The target is Mobile element protein: MGINVELLRHEPPARPLAKGKRQERPVFTVLEQVIDWDGLLPQLLGRVYNSGRTPTIDRIDPHGYVIFDEAQVRSLLVELPQLAKVAHEESEQQMVRELQRLSTACLATPGLQLCFNGD

The starting binder is a nanobody, numbered sequentially along its chain: EVQLVESGGGLVQPGRSLTLSCAASGFTVDYLIHGWYRQAPGKQRELVAAINRLSTKYADSVKGRFTISRDNAKNSIYLQMNSLRPEDTALYYCARLLHYGGRYIADVWGQGTQVTVSS

Predicted starting complex, target first:
């Protein structure tokens, strides 16, 4: 019931397909996967939702798959202190620190994507 | 080359303790999910415990007795097994896991270490 946060690298196709087999799906290398087993992120998101202070965070869909582009990751990083203010337990604070770390890593290397995967 | 190597298995009496170790090479253990699986003779392999950067998860049969942990400095995952019972007898495997669609997929397996709990 949580939202998993993933750092992905989009890979070009490994090789040309044989003639007539052009159905190769995009390949991603999963660099990091932060799994929200305890459902911490939806709870944190709910505490800031529609506050006027976190418009980028508000776009995370707890029931969907959301990919942030570079501008959205930059905005997310700016908003994360607002999320930190509502993180009361150590585990919640750790979740926010992981979001900060993943956002920074995503911006530091071209070609990475930051993805939020709700179930 | 990515690799997981288990150690620490053996023959122990019921009620005793044992610590399994899983050393990783070729990747950093704290970026993805890791788990301990076990397979008893004639049974399917089952997840015993899993760890990610945020939290841990356990099979009901081992809760309160087993503890999974991670040592980032040694790039290793551990399973502390206390109050061992004959039904804990199995071949224990360490695995690196990815989470997709509510399921865990192991993409790196160790070779296994045998734990035998017998009088």
């Amino acid at each position: 019931m949580g939202i998993n946060v993933e750092l992905l690298r989009h890979e070009p196709p490994a090789r040309p397909l044989a003639k007539g087999k052009r159905q190769e799906r995009p390949v991603f290398t999963v660099l990091e996967q932060v799994i929200d087993w305890d459902g911490l992120l939806p709870q944190l998101l709910g505490r800031v939702y529609n506050s006027g202070r976190t418009p980028t965070i508000d776009r995370i869909d707890p029931h969907g798959y959301v990919i942030f582009d570079e501008a959205q990751v930059r905005s997310l990083l700016v908003e994360l202190p607002q999320l930190a203010k509502v993180a009361h337990e150590e585990s919640e604070q750790q979740m926010v620190r992981e979001l900060q770390r993943l956002s920074t890593a995503c911006l530091a290397t071209p070609g990475l994507q930051l993805c939020f995967n709700g179930d | 080359e990515v690799q997981l190597v288990e150690s620490g298995g053996g023959l122990v009496q019921p009620g005793r303790s044992l610590t399994l170790s899983c050393a990783a090479s070729g990747f950093t253990v704290d970026y993805l999910i890791h788990g301990w699986y076990r397979q008893a003779p004639g049974k399917q392999r089952e997840l015993v415990a899993a760890i990610n950067r945020l939290s841990t998860k356990y099979a009901d049969s081992v809760k309160g007795r087993f503890t999974i942990s991670r040592d980032n400095a040694k790039n290793s995952i551990y399973l502390q097994m206390n109050s061992l019972r004959p039904e804990d007898t199995a071949l224990y495997y360490c695995a690196r896991l990815l989470h997709y669609g509510g399921r865990y997929i192991a993409d790196v397996w160790g070779q296994g270490t045998q734990v035998t709990v017998s009088s």

Every structure and every effect on binding described here comes from computation rather than measurement.

## Trial 1: Tyr31 and Leu97

The binder receives phenylalanine in place of Tyr31 in CDR1 and aspartate in place of Leu97 in CDR3. Tyr31 rests against target Glu32 and forms a backbone-to-backbone hydrogen bond with target Gln33, which Leu97 grazes.

Per the prediction, the pair appears to compromise binding. These contacts survive, so the cost may lie in putting a charge at a hydrophobic position. The starting design remains the template, the best design so far, which changes only when a trial improves on it.

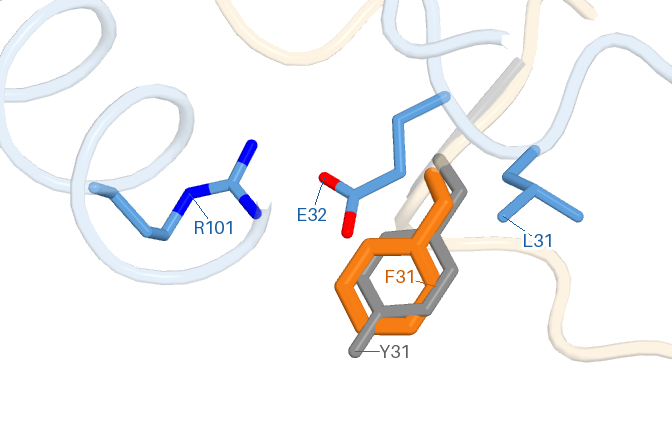
Phenylalanine in place of Tyr31, with the old side chain gray, the new one orange, and target Leu31, Glu32 and Arg101 blue. Only one of the repeated predictions is pictured each time, with dashes for its possible hydrogen bonds; only those that persist from model to model count as bonds in the text.

## Trial 2: Tyr31 and Ser55

Next come isoleucine in place of Tyr31, beside target Glu32 and Gln33, and glutamine in place of Ser55, a CDR2 residue that brushes target Trp37 and Asp38.

I'd call this a predicted loser for binding, by a wide margin. The binder cannot be placed reliably, so no contacts explain the loss.

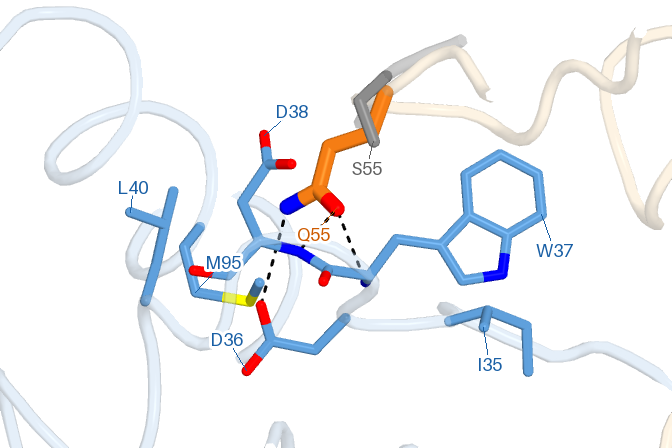
Glutamine in place of Ser55, near target Asp36, Trp37 and Asp38.

## Trial 3: Tyr31 and Tyr104

This trial puts histidine in place of Tyr31, against target Glu32, and valine in place of Tyr104, which reaches from CDR3 to touch and hydrogen-bond to target Trp37.

Looking at this pair, the computed binding verdict is favorable, and both substitutions enter the template. His31 keeps the old contacts, while Val104 has no lasting partner. Histidine may suit the neighboring acidic side chain, but neither substitution is tested alone.

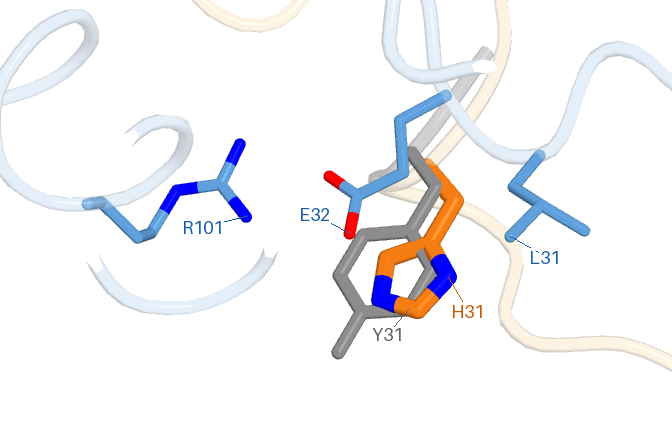
Histidine in place of Tyr31, near target Leu31, Glu32 and Arg101.

## Trial 4: Ile33 and Lys57

Consider leucine in place of Ile33 in CDR1 and phenylalanine in place of Lys57 in CDR2. Both original residues lean on target Trp37, and Ile33 also meets target Gln33 and Ile35.

As modelled, these substitutions appear to weaken binding. Leu33 loses target Gln33, and Phe57 disengages. Binder Ala50 leaves target Trp37, and binder Asn52 lets go of target Ile35. New hydrogen bonds from binder Ser55 and His99, to target Trp37 and Asn4 respectively, apparently cannot compensate.

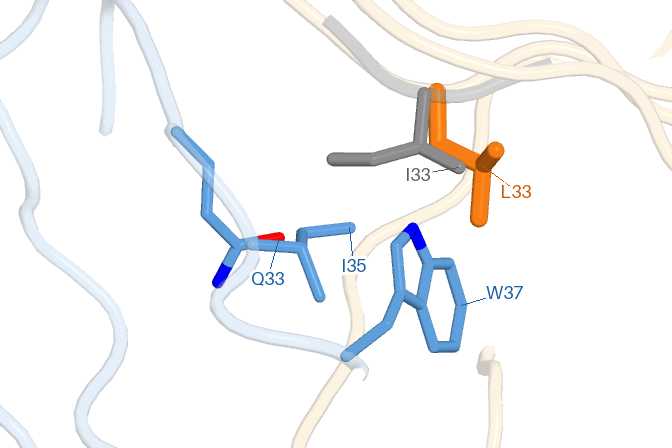
Leucine in place of Ile33, near target Gln33, Ile35 and Trp37.

## Trial 5: Leu32 and Lys57

Tyrosine goes in place of both Leu32, which lies in CDR1 against target Glu32 and Gln33, and Lys57, against target Trp37.

I'd call this a heavy loser for predicted binding. No dependable arrangement emerges, perhaps because the rings fit poorly where slimmer chains sit.

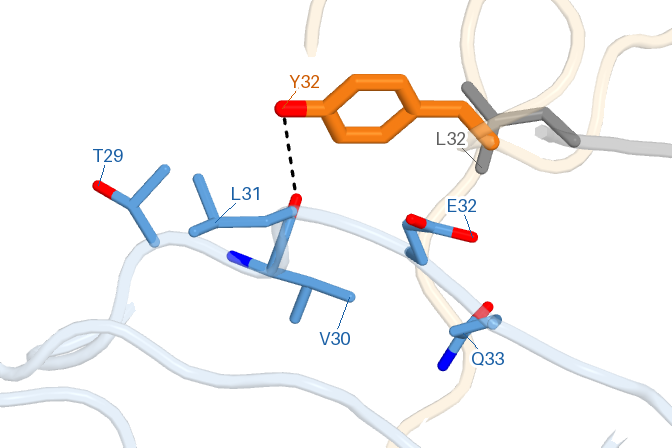
Tyrosine in place of Leu32, near target Val30, Glu32 and Gln33.

## Trial 6: Ser55 and Lys57

Here we have tyrosine in place of Ser55, which skims target Trp37 and Asp38, and methionine in place of Lys57, which rests on that same tryptophan.

The predicted binding verdict is strongly unfavorable. Tyr55 settles against target Trp37, but binder Ile33, Ala50 and Met57 are no longer in steady contact with it. The new ring may displace better packing, a loss that an added hydrogen bond from binder His99 to target Asn4 does not offset.

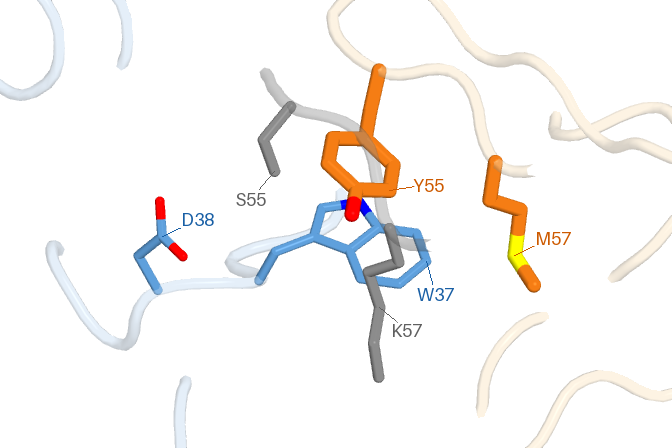
Tyrosine in place of Ser55 and methionine in place of Lys57, near target Trp37 and Asp38.

## Trial 7: Leu98 and Tyr100

CDR3 takes tyrosine in place of Leu98, which contacts target Val30, and glycine in place of Tyr100, which has no consistent partner.

Per the calculation, the pair appears to compromise binding. Tyr98 merely grazes target Gln33, and Gly100 remains unengaged. Lost hydrophobic packing or a floppier loop could be responsible.

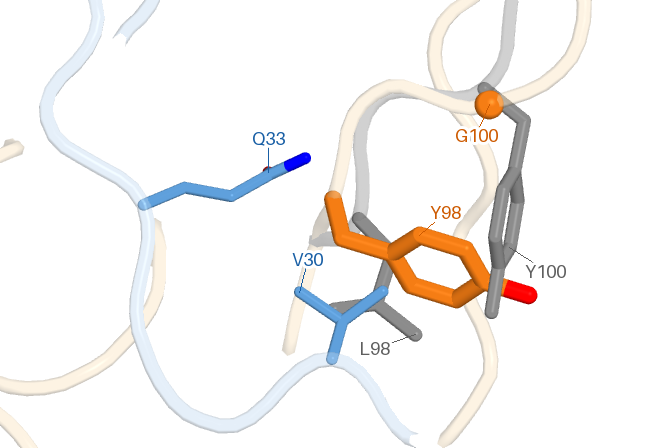
Tyrosine in place of Leu98 and glycine in place of Tyr100, near target Val30 and Gln33.

## Trial 8: Ala50 and Ile51

CDR2 takes leucine in place of Ala50 and valine in place of Ile51. Ala50 sits against target Trp37, which Ile51 hardly reaches.

I'd expect this pair to be a major loser for binding. The complex is too uncertain to read, though leucine may crowd the tryptophan where alanine's methyl group fits.

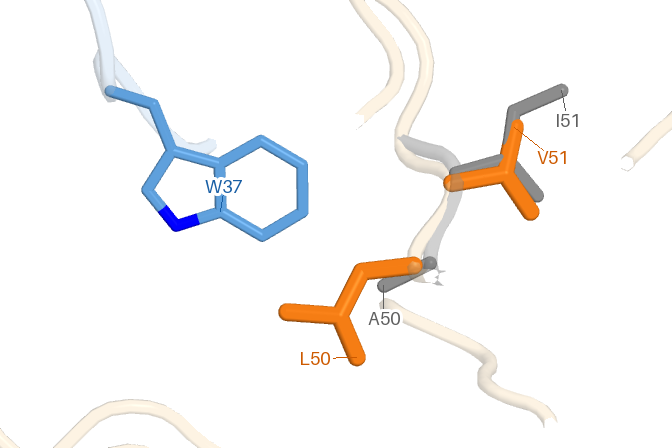
Leucine in place of Ala50 and valine in place of Ile51, near target Trp37.

## Trial 9: His31 and Leu97

Now comes tyrosine in place of His31, with alanine in place of Leu97. His31 engages target Glu32 and Gln33, and Leu97 brushes the latter.

Looking at these substitutions, the modelled binding verdict is unfavorable. Tyr31 preserves histidine's contacts, while Ala97 falls out of reach. Binder Leu54 gains target Asp36, but binder Ile33 and Asn52 lose their packing against target Gln33 and Trp37, respectively. Leu97 may help support the loops, although the loss of histidine could also matter.

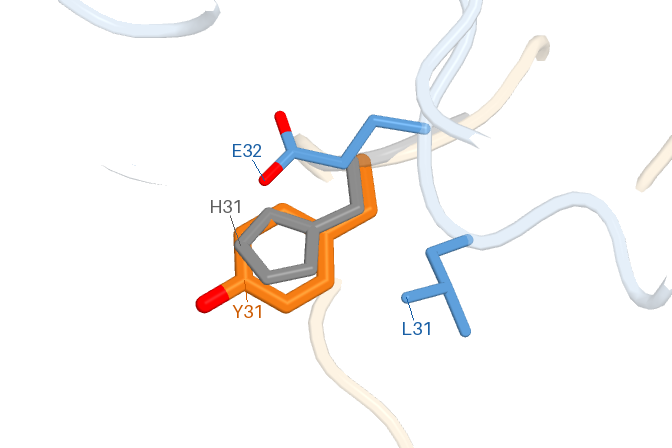
Tyrosine in place of His31, near target Leu31 and Glu32.

## Trial 10: Arg53 and Thr56

CDR2 receives histidine in place of Arg53 and valine in place of Thr56, which grazes target Trp37. Arg53 lies against a target helix, forming a salt bridge with its Glu98 close to its like-charged Arg101.

Per the prediction, binding appears to suffer badly. No trustworthy geometry results, but histidine, shorter and mostly uncharged, probably cannot maintain the salt bridge.

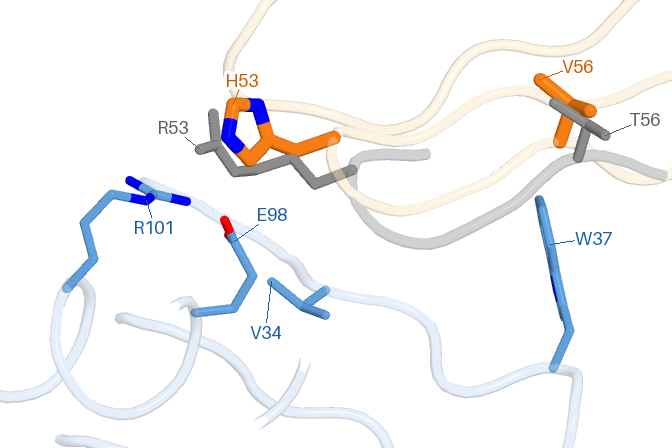
Histidine in place of Arg53 and valine in place of Thr56, near target Trp37, Glu98 and Arg101.

## Trial 11: Leu32 and Gly101

Take valine in place of Leu32, which meets target Glu32 and Gln33, and alanine in place of Gly101, a CDR3 residue just reaching target Asn117.

I'd call this a big loser for computed binding. The binder's position becomes uncertain. Valine may fit the target strand poorly, or CDR3 may need glycine's backbone freedom.

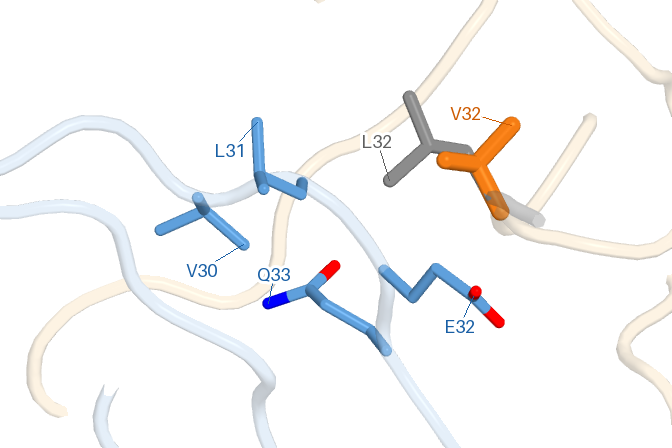
Valine in place of Leu32, near target Val30, Glu32 and Gln33.

## Trial 12: His31 and Ser55

This trial puts threonine in place of His31, against target Glu32 and Gln33, and glycine in place of Ser55, at the fringe of target Trp37 and Asp38.

The predicted binding verdict is sharply unfavorable. Thr31 retains the packing and backbone bond, Gly55 still brushes target Trp37, and binder Ile33 loses target Gln33. Such small shifts do not explain so large a drop.

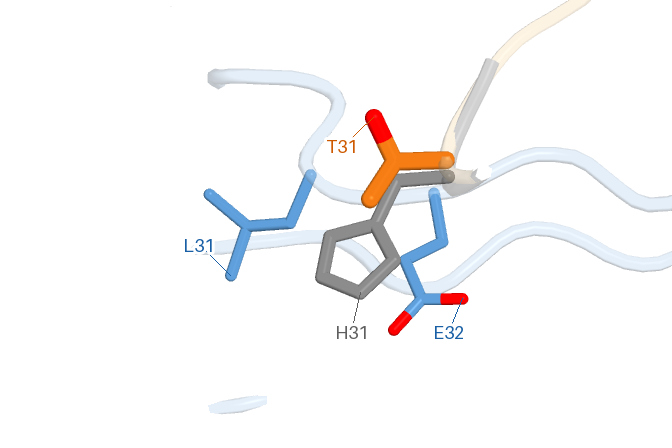
Threonine in place of His31, near target Leu31 and Glu32.

## Trial 13: Arg53 and Leu54

Next are lysine in place of Arg53, the salt-bridge partner of target Glu98, and histidine in place of Leu54, which nestles among target Val34, Gln94, Met95 and Glu98.

As computed, the pair appears to compromise binding severely, leaving no reliable complex. Lysine keeps the charge but has less reach, and polar histidine may suit the partly hydrophobic patch poorly.

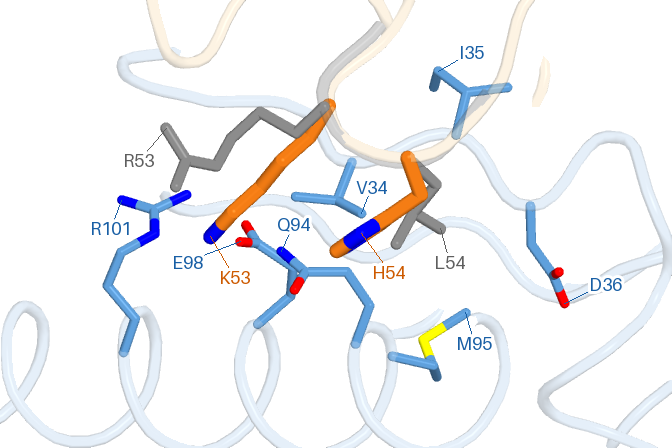
Lysine in place of Arg53 and histidine in place of Leu54, overlaid on the template's pose near target Val34, Met95 and Glu98.

## Trial 14: His31 and Arg53

Consider arginine in place of His31, beside target Glu32 and Gln33, and leucine in place of Arg53, beside target Glu98 and Arg101.

I'd call this a predicted loser for binding, and a large one. Its contacts cannot be assigned with confidence. Leucine cannot form a salt bridge, and an arginine in CDR1 apparently offers no rescue.

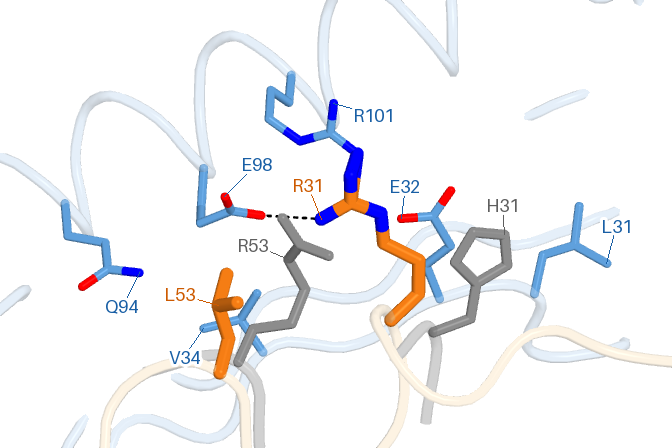
Arginine in place of His31 and leucine in place of Arg53, near target Glu32, Glu98 and Arg101.

## Trial 15: Asn52 and Ser55

CDR2 takes glutamine in place of Asn52 and glycine in place of Ser55. Asn52 touches target Ile35 and Trp37 and hydrogen-bonds to the former's backbone, while Ser55 skims target Trp37 and Asp38.

Looking at this pair, the computed binding verdict is favorable, and both join the template. Gln52 preserves asparagine's contacts, and Gly55 grazes target Trp37, which binder Ile33 now leaves. The contacts do not explain the gain, though a longer amide in a more flexible loop may bond with less strain.

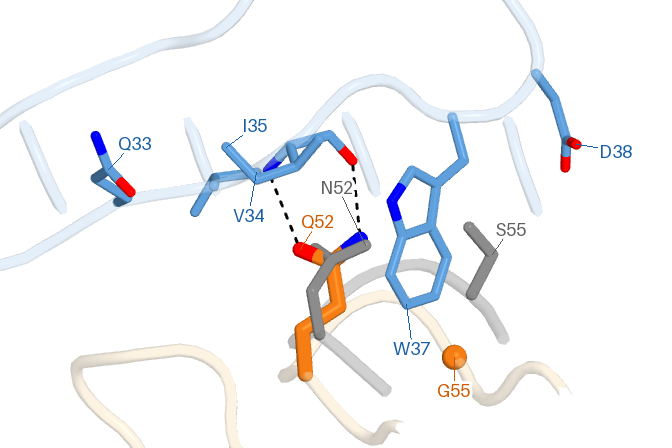
Glutamine in place of Asn52 and glycine in place of Ser55, near target Ile35, Trp37 and Asp38.

## Trial 16: Leu54 and Tyr100

Here we have methionine in place of Leu54, among target Val34, Gln94 and Met95, and asparagine in place of Tyr100, which now touches target Val30.

Per the prediction, the pair appears neutral for binding, so the template stands. Met54 keeps the same partners, while Asn100 has no steady one. The patch seems to accept another flexible hydrophobic chain.

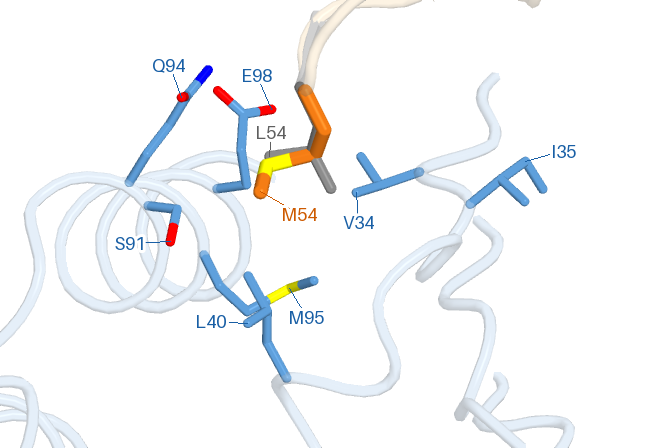
Methionine in place of Leu54, near target Val34, Gln94 and Met95.

## Trial 17: Gln52 and His99

Take valine in place of Gln52, which bonds to the backbone of target Ile35, and arginine in place of His99. That CDR3 histidine also touches target Ile35 and bonds through its own backbone to target Gln33.

I'd call this a heavy loser for modelled binding. No credible placement emerges. Valine's side chain cannot hydrogen-bond, and arginine may be too long for its site.

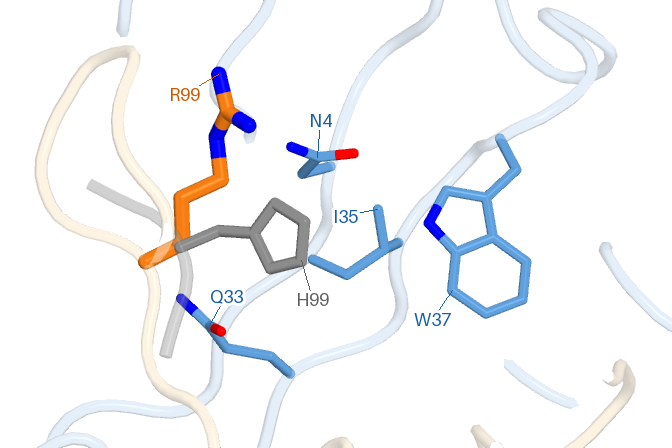
Arginine in place of His99, overlaid on the template's pose near target Asn4, Gln33 and Ile35.

## Trial 18: Ile33 and Val104

The binder receives alanine in place of Ile33, which contacts target Gln33 and Ile35, and tyrosine in place of Val104, which has no stable partner.

The predicted binding verdict is favorable, and both enter the template. Ala33 only brushes target Ile35, Tyr104 again hydrogen-bonds to target Trp37, and binder His99 gains backbone and side-chain bonds to target Asn4. The smaller residue may let CDR3 settle better, though the credit cannot be divided.

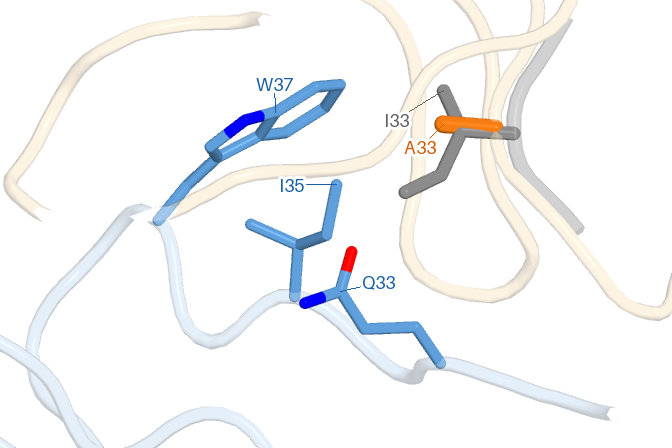
Alanine in place of Ile33, near target Gln33, Ile35 and Trp37.

## What the target wants

The best design, predicted to bind far better than the start, is: EVQLVESGGGLVQPGRSLTLSCAASGFTVDHLAHGWYRQAPGKQRELVAAIQRLGTKYADSVKGRFTISRDNAKNSIYLQMNSLRPEDTALYYCARLLHYGGRYIADVWGQGTQVTVSS

It carries His31, Ala33, Gln52 and Gly55, with the original Tyr104 restored.

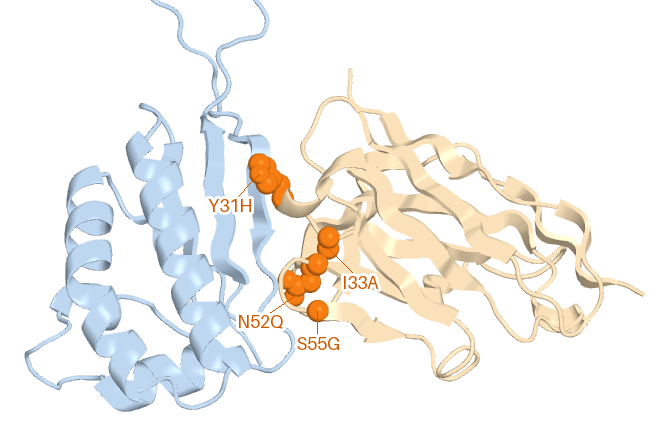
The final complex, with the target pale blue, the binder pale orange and side chains that differ from the start as orange spheres.

Because substitutions come in pairs, preferences at single positions are inferences. Along the target strand at Val30 to Gln33, the predictions favor histidine at binder position 31 and leucines at 32 and 98. Binder His99 adds hydrogen bonds to target Gln33 and Asn4, and binder Tyr100 bonds to target Glu6.

At the target's Ile35 and Trp37, they favor small binder residues at 33, 50 and 55, an amide at 52 for the backbone bond, and lysine at 57 against the tryptophan, to which binder Tyr104 can hydrogen-bond. At the target helix, they favor binder Arg53 for its salt bridge and a hydrophobic leucine or methionine at 54.

The predictions argue against adding bulk at binder positions 50, 55 or 57, putting beta-branched residues at 31 or 32, replacing Leu97, or giving up the polar interactions of Gln52 and Arg53.